# Shaping a nanobody against ribonuclease P protein component 1

The surface this nanobody covers is made mostly of β-strands, with isoleucine, valine and methionine side chains lying among charged residues and short loops. It belongs to ribonuclease P protein component 1 from the TACK group of archaea.

Target sequence: MIKTFVSTIGSRMKIIWSPNKSQIGIEGVIIDDTKNTLVIMDDKGAIYRIGKKGCLFEIKIGNKILKVSGDDLLGDYVRRLEKI

Starting nanobody (VHH): QVQLVESGGGLVQAGASLRLSCAASGSIDSDSIIKFGWYRQAPGKQRELVAAIVSGGSITNYADSVKGRFTISRDRAKNMVYLQMNSLKPEDTAVYYCNFVEVGDDGQEESWGQGTQVTVSS

The two are predicted to dock like this:
């Protein structure tokens, strides 16, 4: 699993696994990246707040699709930069 | 609670342009995640997303059928949201609705306008 993605806002993502089974398969564009959550908007305009912990995401960066653990995304963008 | 009033609809010929306006009034938390959207509903069909614009305006989403022809924009100073509709086709005929969503820690607040009719003749 690739752990180096620093900024997620504006990227498309798909939830591959979640402790909340109803979230599996939700797909959209990331519109916010908070300490514990990603907020996404799907192609129908629905907005979901997704907890990061315990989730596995696919995130599209350029032409590549990366599998990213939600645990590796804990902390907002600024806090993650400070830990590098 | 945000209130929304649409305007700018009408009857036009195919190939024409229209600009829809949505006036938003009420209290909007500047720190909240917000979305404005234009939806449309043709007779006998479900309401569908046409375009959406989020918070800072850099994230937009468009239905495939309108990409390249329609542009959503926001004027924060005037609390206005616009839908510029170019190269209109008869299949764009529908009632167009403005939508607002504010995402808070304890849920979402959602508002809809009453709609404005757009009719595109062949």
């Amino acid at each position: 699993m690739i752990k180096t993605f620093v900024s997620t806002i504006g990227s498309r993502m798909k939830i591959i696994w979640s402790p909340n089974k109803s979230q599996i398969g939700i797909e959209g564009v990331i519109i916010d990246d908070t300490k514990n959550t990603l907020v996404i908007m799907d192609d129908k305009g629905a907005i979901y707040r997704i907890g990061k912990k315990g989730c596995l995401f696919e995130i599209k960066i350029g032409n590549k699709i990366l599998k990213v653990s939600g645990d590796d995304l804990l902390g907002d963008y600024v806090r993650r930069l400070e830990k590098i | 609670q945000v209130q929304l009033v649409e305007s700018g609809g009408g009857l036009v010929q195919a190939g024409a342009s229209l600009r829809l306006s949505c006036a938003a009034s009420g209290s909007i938390d500047s720190d909240s995640i917000i979305k404005f959207g234009w939806y449309r509903q043709a007779p006998g069909k479900q309401r569908e997303l046409v375009a959406a614009i989020v918070s800072g305006g850099s994230i937009t989403n468009y239905a495939d059928s309108v990409k390249g022809r329609f542009t959503i924009s926001r004027d924060r100073a005037k609390n206005m949201v616009y839908l510029q509709m170019n190269s209109l086709k008869p299949e764009d005929t529908a009632v167009y609705y403005c939508n607002f969503v504010e995402v808070g820690d304890d849920g979402q607040e959602e508002s809809w306008g009453q709609g404005t009719q757009v009719t595109v003749s062949s």

Numbering runs sequentially along each chain, without an antibody scheme. The target–binder complexes are computer models, and every binding outcome is a prediction drawn from them. Each variant is built on and compared with the working design, the best one so far. All replacements are in the binder.

## K35->V and G57->T

In CDR1, K35 rests against target M41 and I47 and hydrogen-bonds to the backbone of target G45. G57, in CDR2, makes no steady contact. The variant is a better predicted binder and becomes the working design.

V35 keeps only I47, and T57 has no steady partner. Binder Y39 also loses its hydrogen bond to target K44, and binder V54 leaves M41. The contacts do not explain the gain.

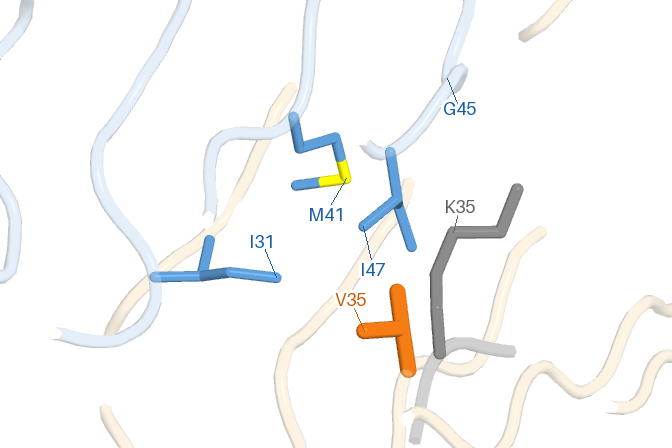
K35->V near target M41, G45 and I47, with the old side chain gray, the new one orange and target residues blue. Each close-up shows one of several predicted models, with close polar atoms joined by dashes; the text counts only contacts that most of the models share.

## I59->N

CDR2's I59 lies against target I9, G10 and I31. Asparagine here makes a far poorer predicted binder, and isoleucine stays.

The model cannot place this variant reliably. A polar amide probably pays to shed water against this greasy patch and gets little back.

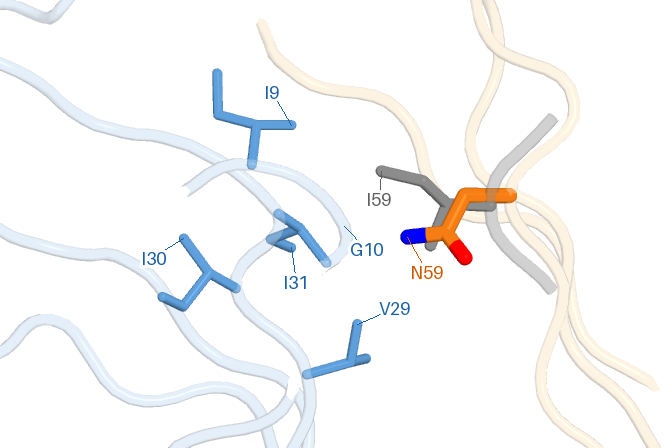
I59->N laid onto the earlier design's pose, beside target I9, G10 and I31.

## I33->V and V35->M

Within CDR1, I33 touches target D32 and V39, while V35 touches I47. Predicted binding is far poorer, so both replacements are dropped.

No dependable pose emerges. Valine may fall short of its partners, or methionine may crowd its site.

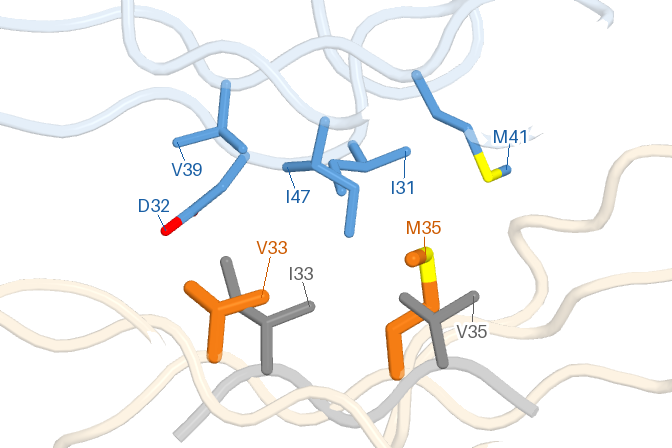
I33->V and V35->M near target D32, V39 and I47.

## I33->V and I59->F

Binder I33 again starts against target D32 and V39, and I59 against I9, G10 and I31. This pair yields a far poorer predicted binder and is discarded.

Its placement is also uncertain. The phenyl ring may be too bulky, but I33->V, shared with the previous variant, could be responsible.

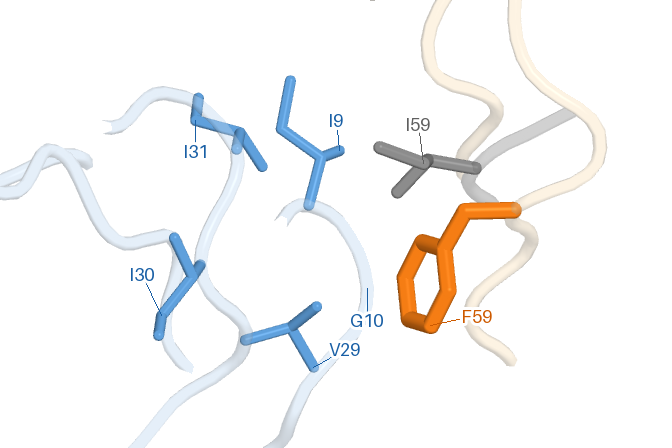
I59->F beside target I9, G10 and I31.

## V54->A

V54, in CDR2, leans on target I31. With alanine, the nanobody is a better predicted binder, and this becomes the working design.

A54 still reaches I31. Binder T57 now touches target I9 and D32 and hydrogen-bonds to the I31 backbone, although binder V103 and Q108 lose packing against I47. The smaller side chain probably lets CDR2 settle closer, showing how a replacement can act through its neighbors.

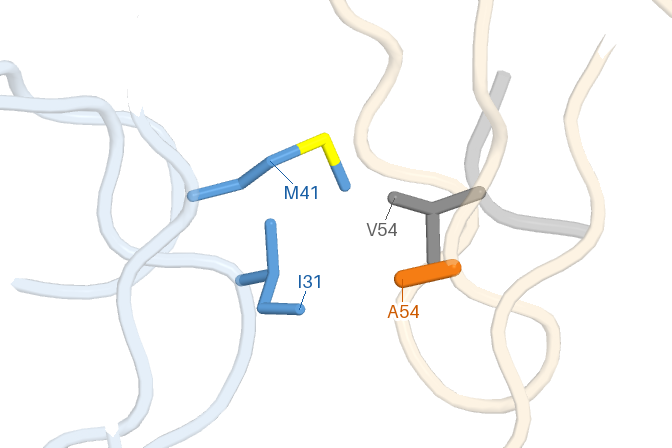
V54->A near target I31 and M41.

## D31->G

The binder's D31, in CDR1, has no steady target partner. The prediction is essentially unchanged, and aspartate is retained.

Glycine finds no partner either, consistent with a position outside the interface.

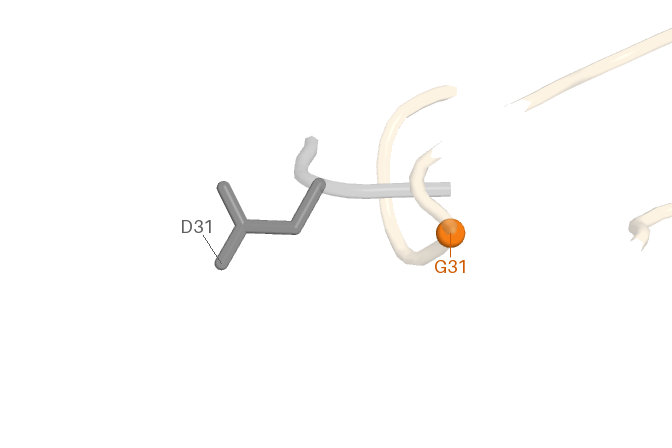
D31->G with the old binder laid onto the new pose, and no target residue close enough to draw.

## T57->V and V103->I

Binder T57 touches target I9 and D32 and bonds to the I31 backbone. V103, in CDR3, only grazes I47 and R49. The result is a far poorer predicted binder, and neither replacement is kept.

The pose is unreliable. Valine has threonine's shape without its hydroxyl, so a lost hydrogen bond is plausible, though the larger residue at 103 may contribute.

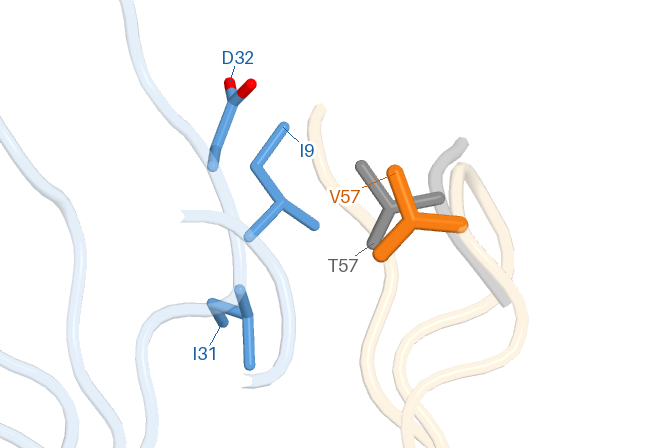
T57->V beside target I9, I31 and D32.

## S30->Y, S55->T and I59->V

Neither S30 in CDR1 nor S55 in CDR2 contacts the target steadily, while I59 covers target I9, G10 and I31. Together the replacements make a poorer predicted binder and are set aside.

V59 keeps the same partners, and Y30 and T55 gain none. Binder D105 loses a salt bridge to target R49, and framework L49 leaves target G45. These indirect losses cannot be traced to one replacement.

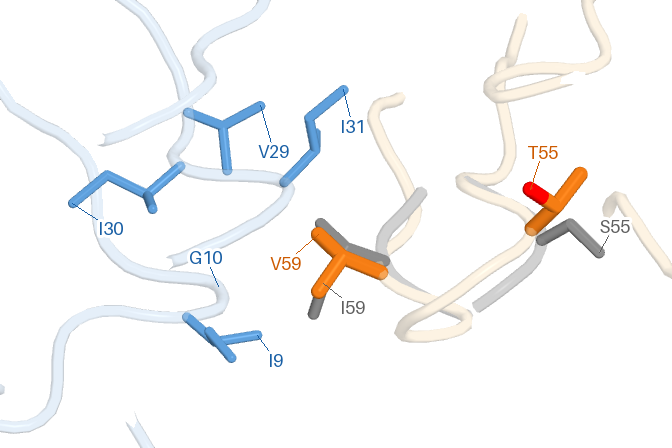
I59->V and S55->T, with target I9, G10 and I31.

## S32->A, I59->V and D105->E

CDR1's S32 has no steady partner, I59 meets target I9, G10 and I31, and CDR3's D105 forms a salt bridge with target R49. This combination is a better predicted binder, and all three replacements enter the working design.

A32 remains free, V59 holds the same patch, and E105 merely brushes R49. Binder V103 regains I47, which may help, while L49 leaves G45. Since I59->V appears in both a poorer and a better variant, valine seems tolerated without being demonstrably helpful.

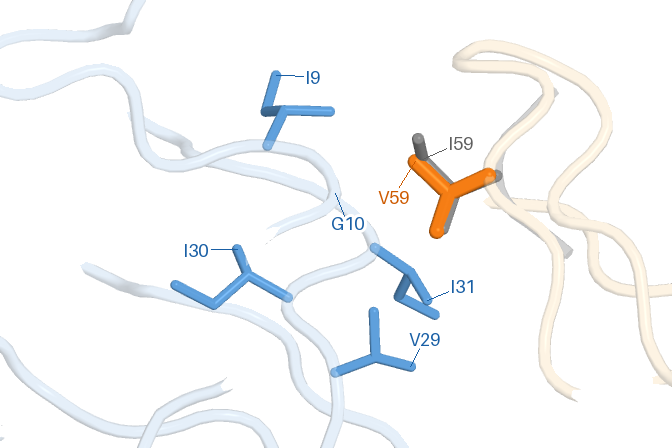
I59->V against target I9, G10 and I31.

## G56->R and V101->R

G56, in CDR2, lacks a steady contact, and V101, in CDR3, touches target I47. The arginines give a better predicted binder, which takes over as the working design.

R56 forms a salt bridge with target D32. R101 keeps I47 and adds a hydrogen bond to the G45 backbone. Arginine's long aliphatic stem can cover a hydrophobic residue while its tip reaches a polar partner. Either replacement, or both, could account for the gain.

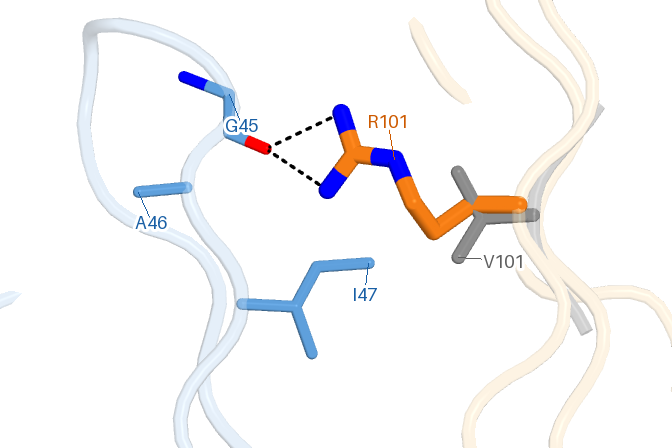
V101->R near target G45, A46 and I47.

## T57->I and V103->G

Binder T57 contacts target I9, D32 and the I31 backbone, and V103 sits against I47. The variant is a far poorer predicted binder, leaving the working design as it is.

No trustworthy complex is modeled. Isoleucine lacks a hydroxyl, while glycine removes a side chain and may loosen CDR3, so either could be costly.

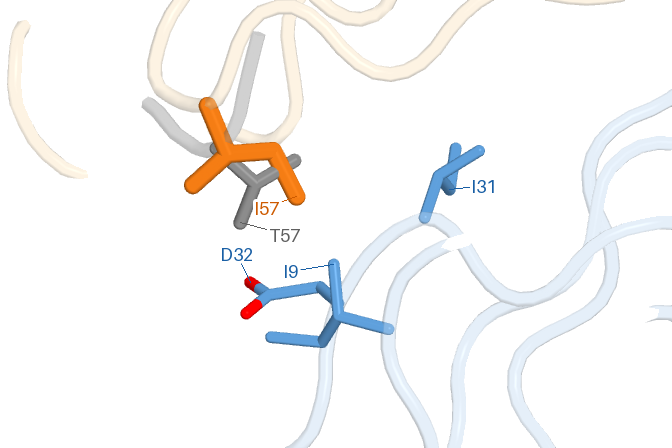
T57->I near target I9, I31 and D32.

## R56->V and N61->F

Binder R56 pairs with target D32. N61, in CDR2, touches V29 and M41 and hydrogen-bonds to the D42 backbone. Replacing both produces a poorer predicted binder that is not carried forward.

V56 has no steady contact, and F61 touches only target D43. Losing the salt bridge and the hydrogen bond probably outweighs any benefit from added hydrophobic surface.

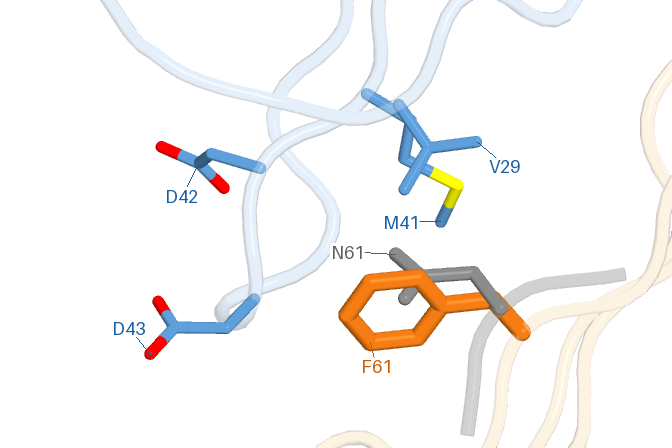
N61->F among target V29, M41, D42 and D43.

## I33->L and G104->Y

Binder I33 meets target D32 and V39, and CDR3's G104 skims R49. Predicted binding is about level, so the working design stands.

L33 adds target I31 to its partners, and Y104 makes a backbone hydrogen bond with R49. Extra contacts do not necessarily improve a prediction.

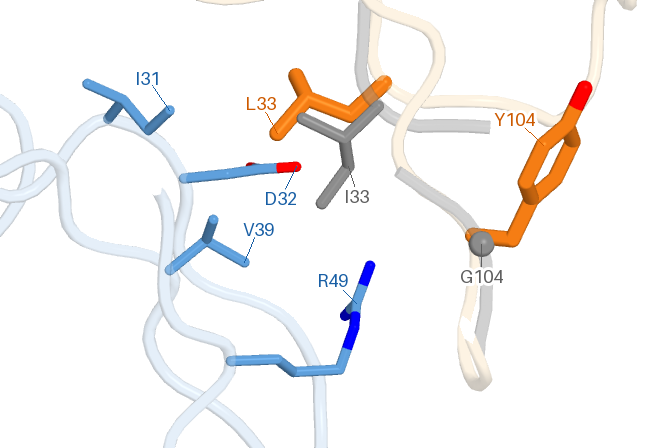
I33->L and G104->Y with target I31, D32, V39 and R49.

## T57->L

Binder T57, with its contacts to target I9 and D32 and its bond to the I31 backbone, is replaced alone. Leucine makes a poorer predicted binder, and threonine stays.

L57 retains only I9. A new backbone hydrogen bond between binder G104 and target R49 evidently does not compensate. This isolated change suggests that threonine's small, polar side chain suits the site better than a purely hydrophobic one.

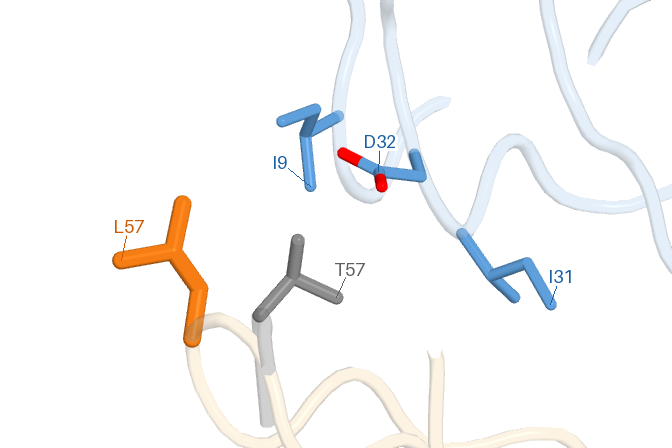
T57->L beside target I9, I31 and D32.

## I33->W, A54->V and R101->Q

Binder I33 touches target D32 and V39, A54 touches I31, and R101 engages I47 and the G45 backbone. A far poorer predicted binder results, and all three are dropped.

W33 adds target T34, V54 and Q101 keep their predecessors' partners, and binder G104 bonds to R49. However, T57 leaves D32, and binder Q108 loses its hydrogen bond to the I47 backbone. Added bulk at 33 and 54 may disturb the fit, particularly as V54->A helped by itself.

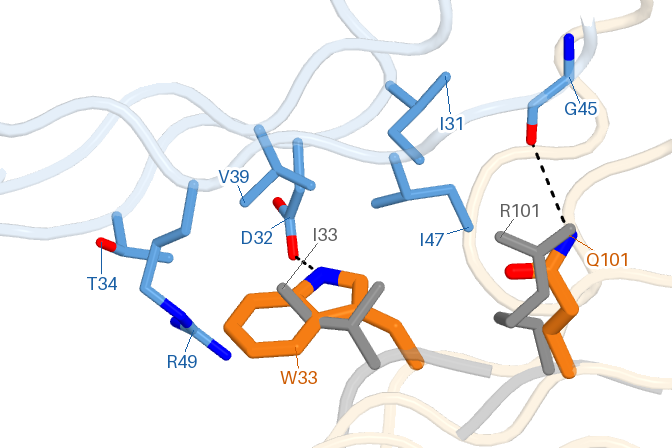
I33->W and R101->Q with target D32, T34, V39, G45 and I47.

## T60->R

T60, in CDR2, has only a glancing contact with target V29. The variant is neither a better nor a poorer predicted binder and is not adopted.

R60 finds no steady partner, so its charge probably stays in solvent.

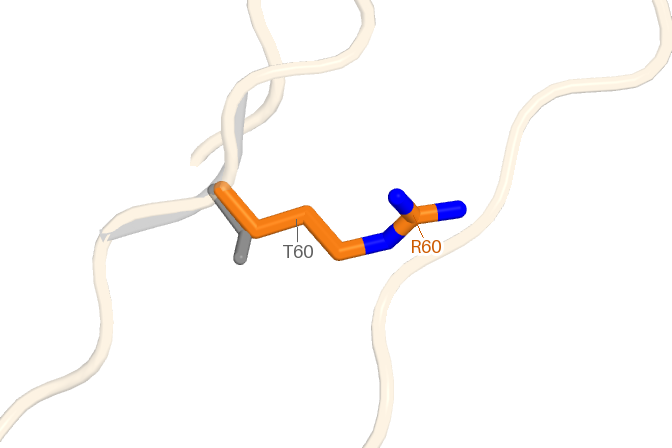
T60->R, with no target residue close enough to draw.

## I33->L and T57->R

Binder I33 lies on target D32 and V39, while T57 engages I9, D32 and the I31 backbone. The prediction hardly moves, and the working design is retained.

L33 again adds I31, and R57 keeps only I9. Binder V59 leaves I31 and N61 leaves M41, but R56 now lies against I9, I31 and D32. That rearrangement may offset the missing threonine, whose hydrogen bond is therefore not indispensable.

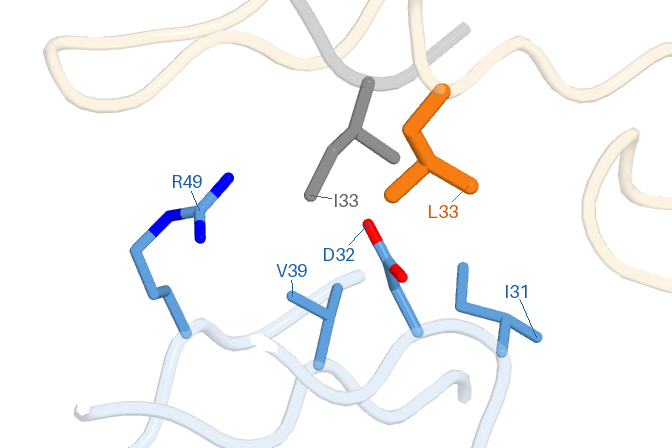
I33->L near target I31, D32 and V39.

## A52->M and R56->V

In CDR2, A52 touches target M41, and R56 forms its salt bridge with D32. This variant is a poorer predicted binder and is not kept.

M52 still meets M41, but V56 has no steady partner and T57 leaves D32. Binder L49 and N61 gain contacts with target D43, and V59 with V29. Both variants carrying R56->V fare worse, which points to the salt bridge without isolating it.

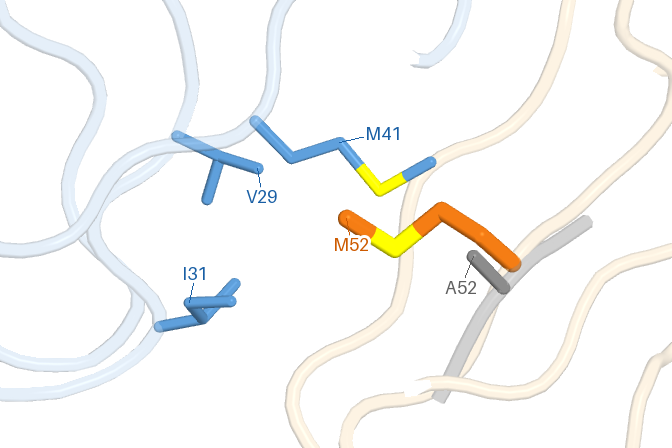
A52->M near target V29, I31 and M41.

## What this target wants from a binder

The best design overall carries S32->A, K35->V, V54->A, G56->R, G57->T, I59->V, V101->R and D105->E. It is a far better predicted binder than the starting nanobody, with a confidently modeled interface.

Final sequence: QVQLVESGGGLVQAGASLRLSCAASGSIDSDAIIVFGWYRQAPGKQRELVAAIASRTSVTNYADSVKGRFTISRDRAKNMVYLQMNSLKPEDTAVYYCNFREVGEDGQEESWGQGTQVTVSS

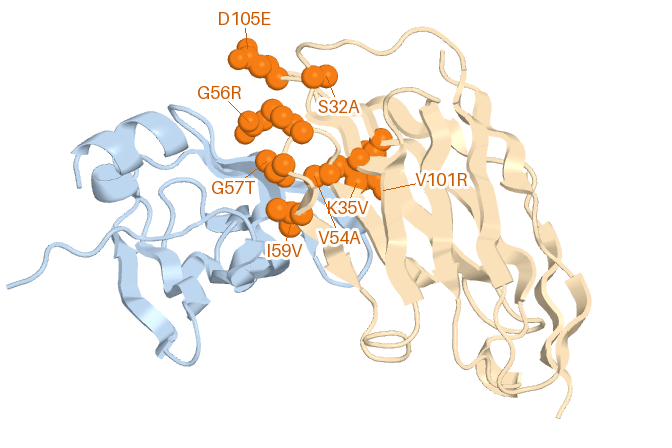
The final complex, with the target pale blue, the binder pale orange and side chains that differ from the start as orange spheres.

The predictions favor a close-fitting CDR2 over target I9, I31 and M41, with alanine at binder 52 and 54 and valine or isoleucine at 59. Polar groups belong where they have partners: threonine at 57 for the I31 backbone, asparagine at 61 for the D42 backbone, and arginine at 56 for D32.

In CDR1, they favor isoleucine or leucine at 33, against target D32 and V39. Target I47 is covered by binder V35, R101 and V103, with R101 and Q108 bonding to the G45 and I47 backbones respectively. Framework L49 rests on target K44.

The clearest things to avoid, each tested alone, are asparagine at 59, leucine at 57 and valine in place of alanine at 54. Combined replacements also caution against valine or tryptophan at 33, valine or isoleucine at 57, aromatic rings at 59 or 61, and removing the arginine at 56.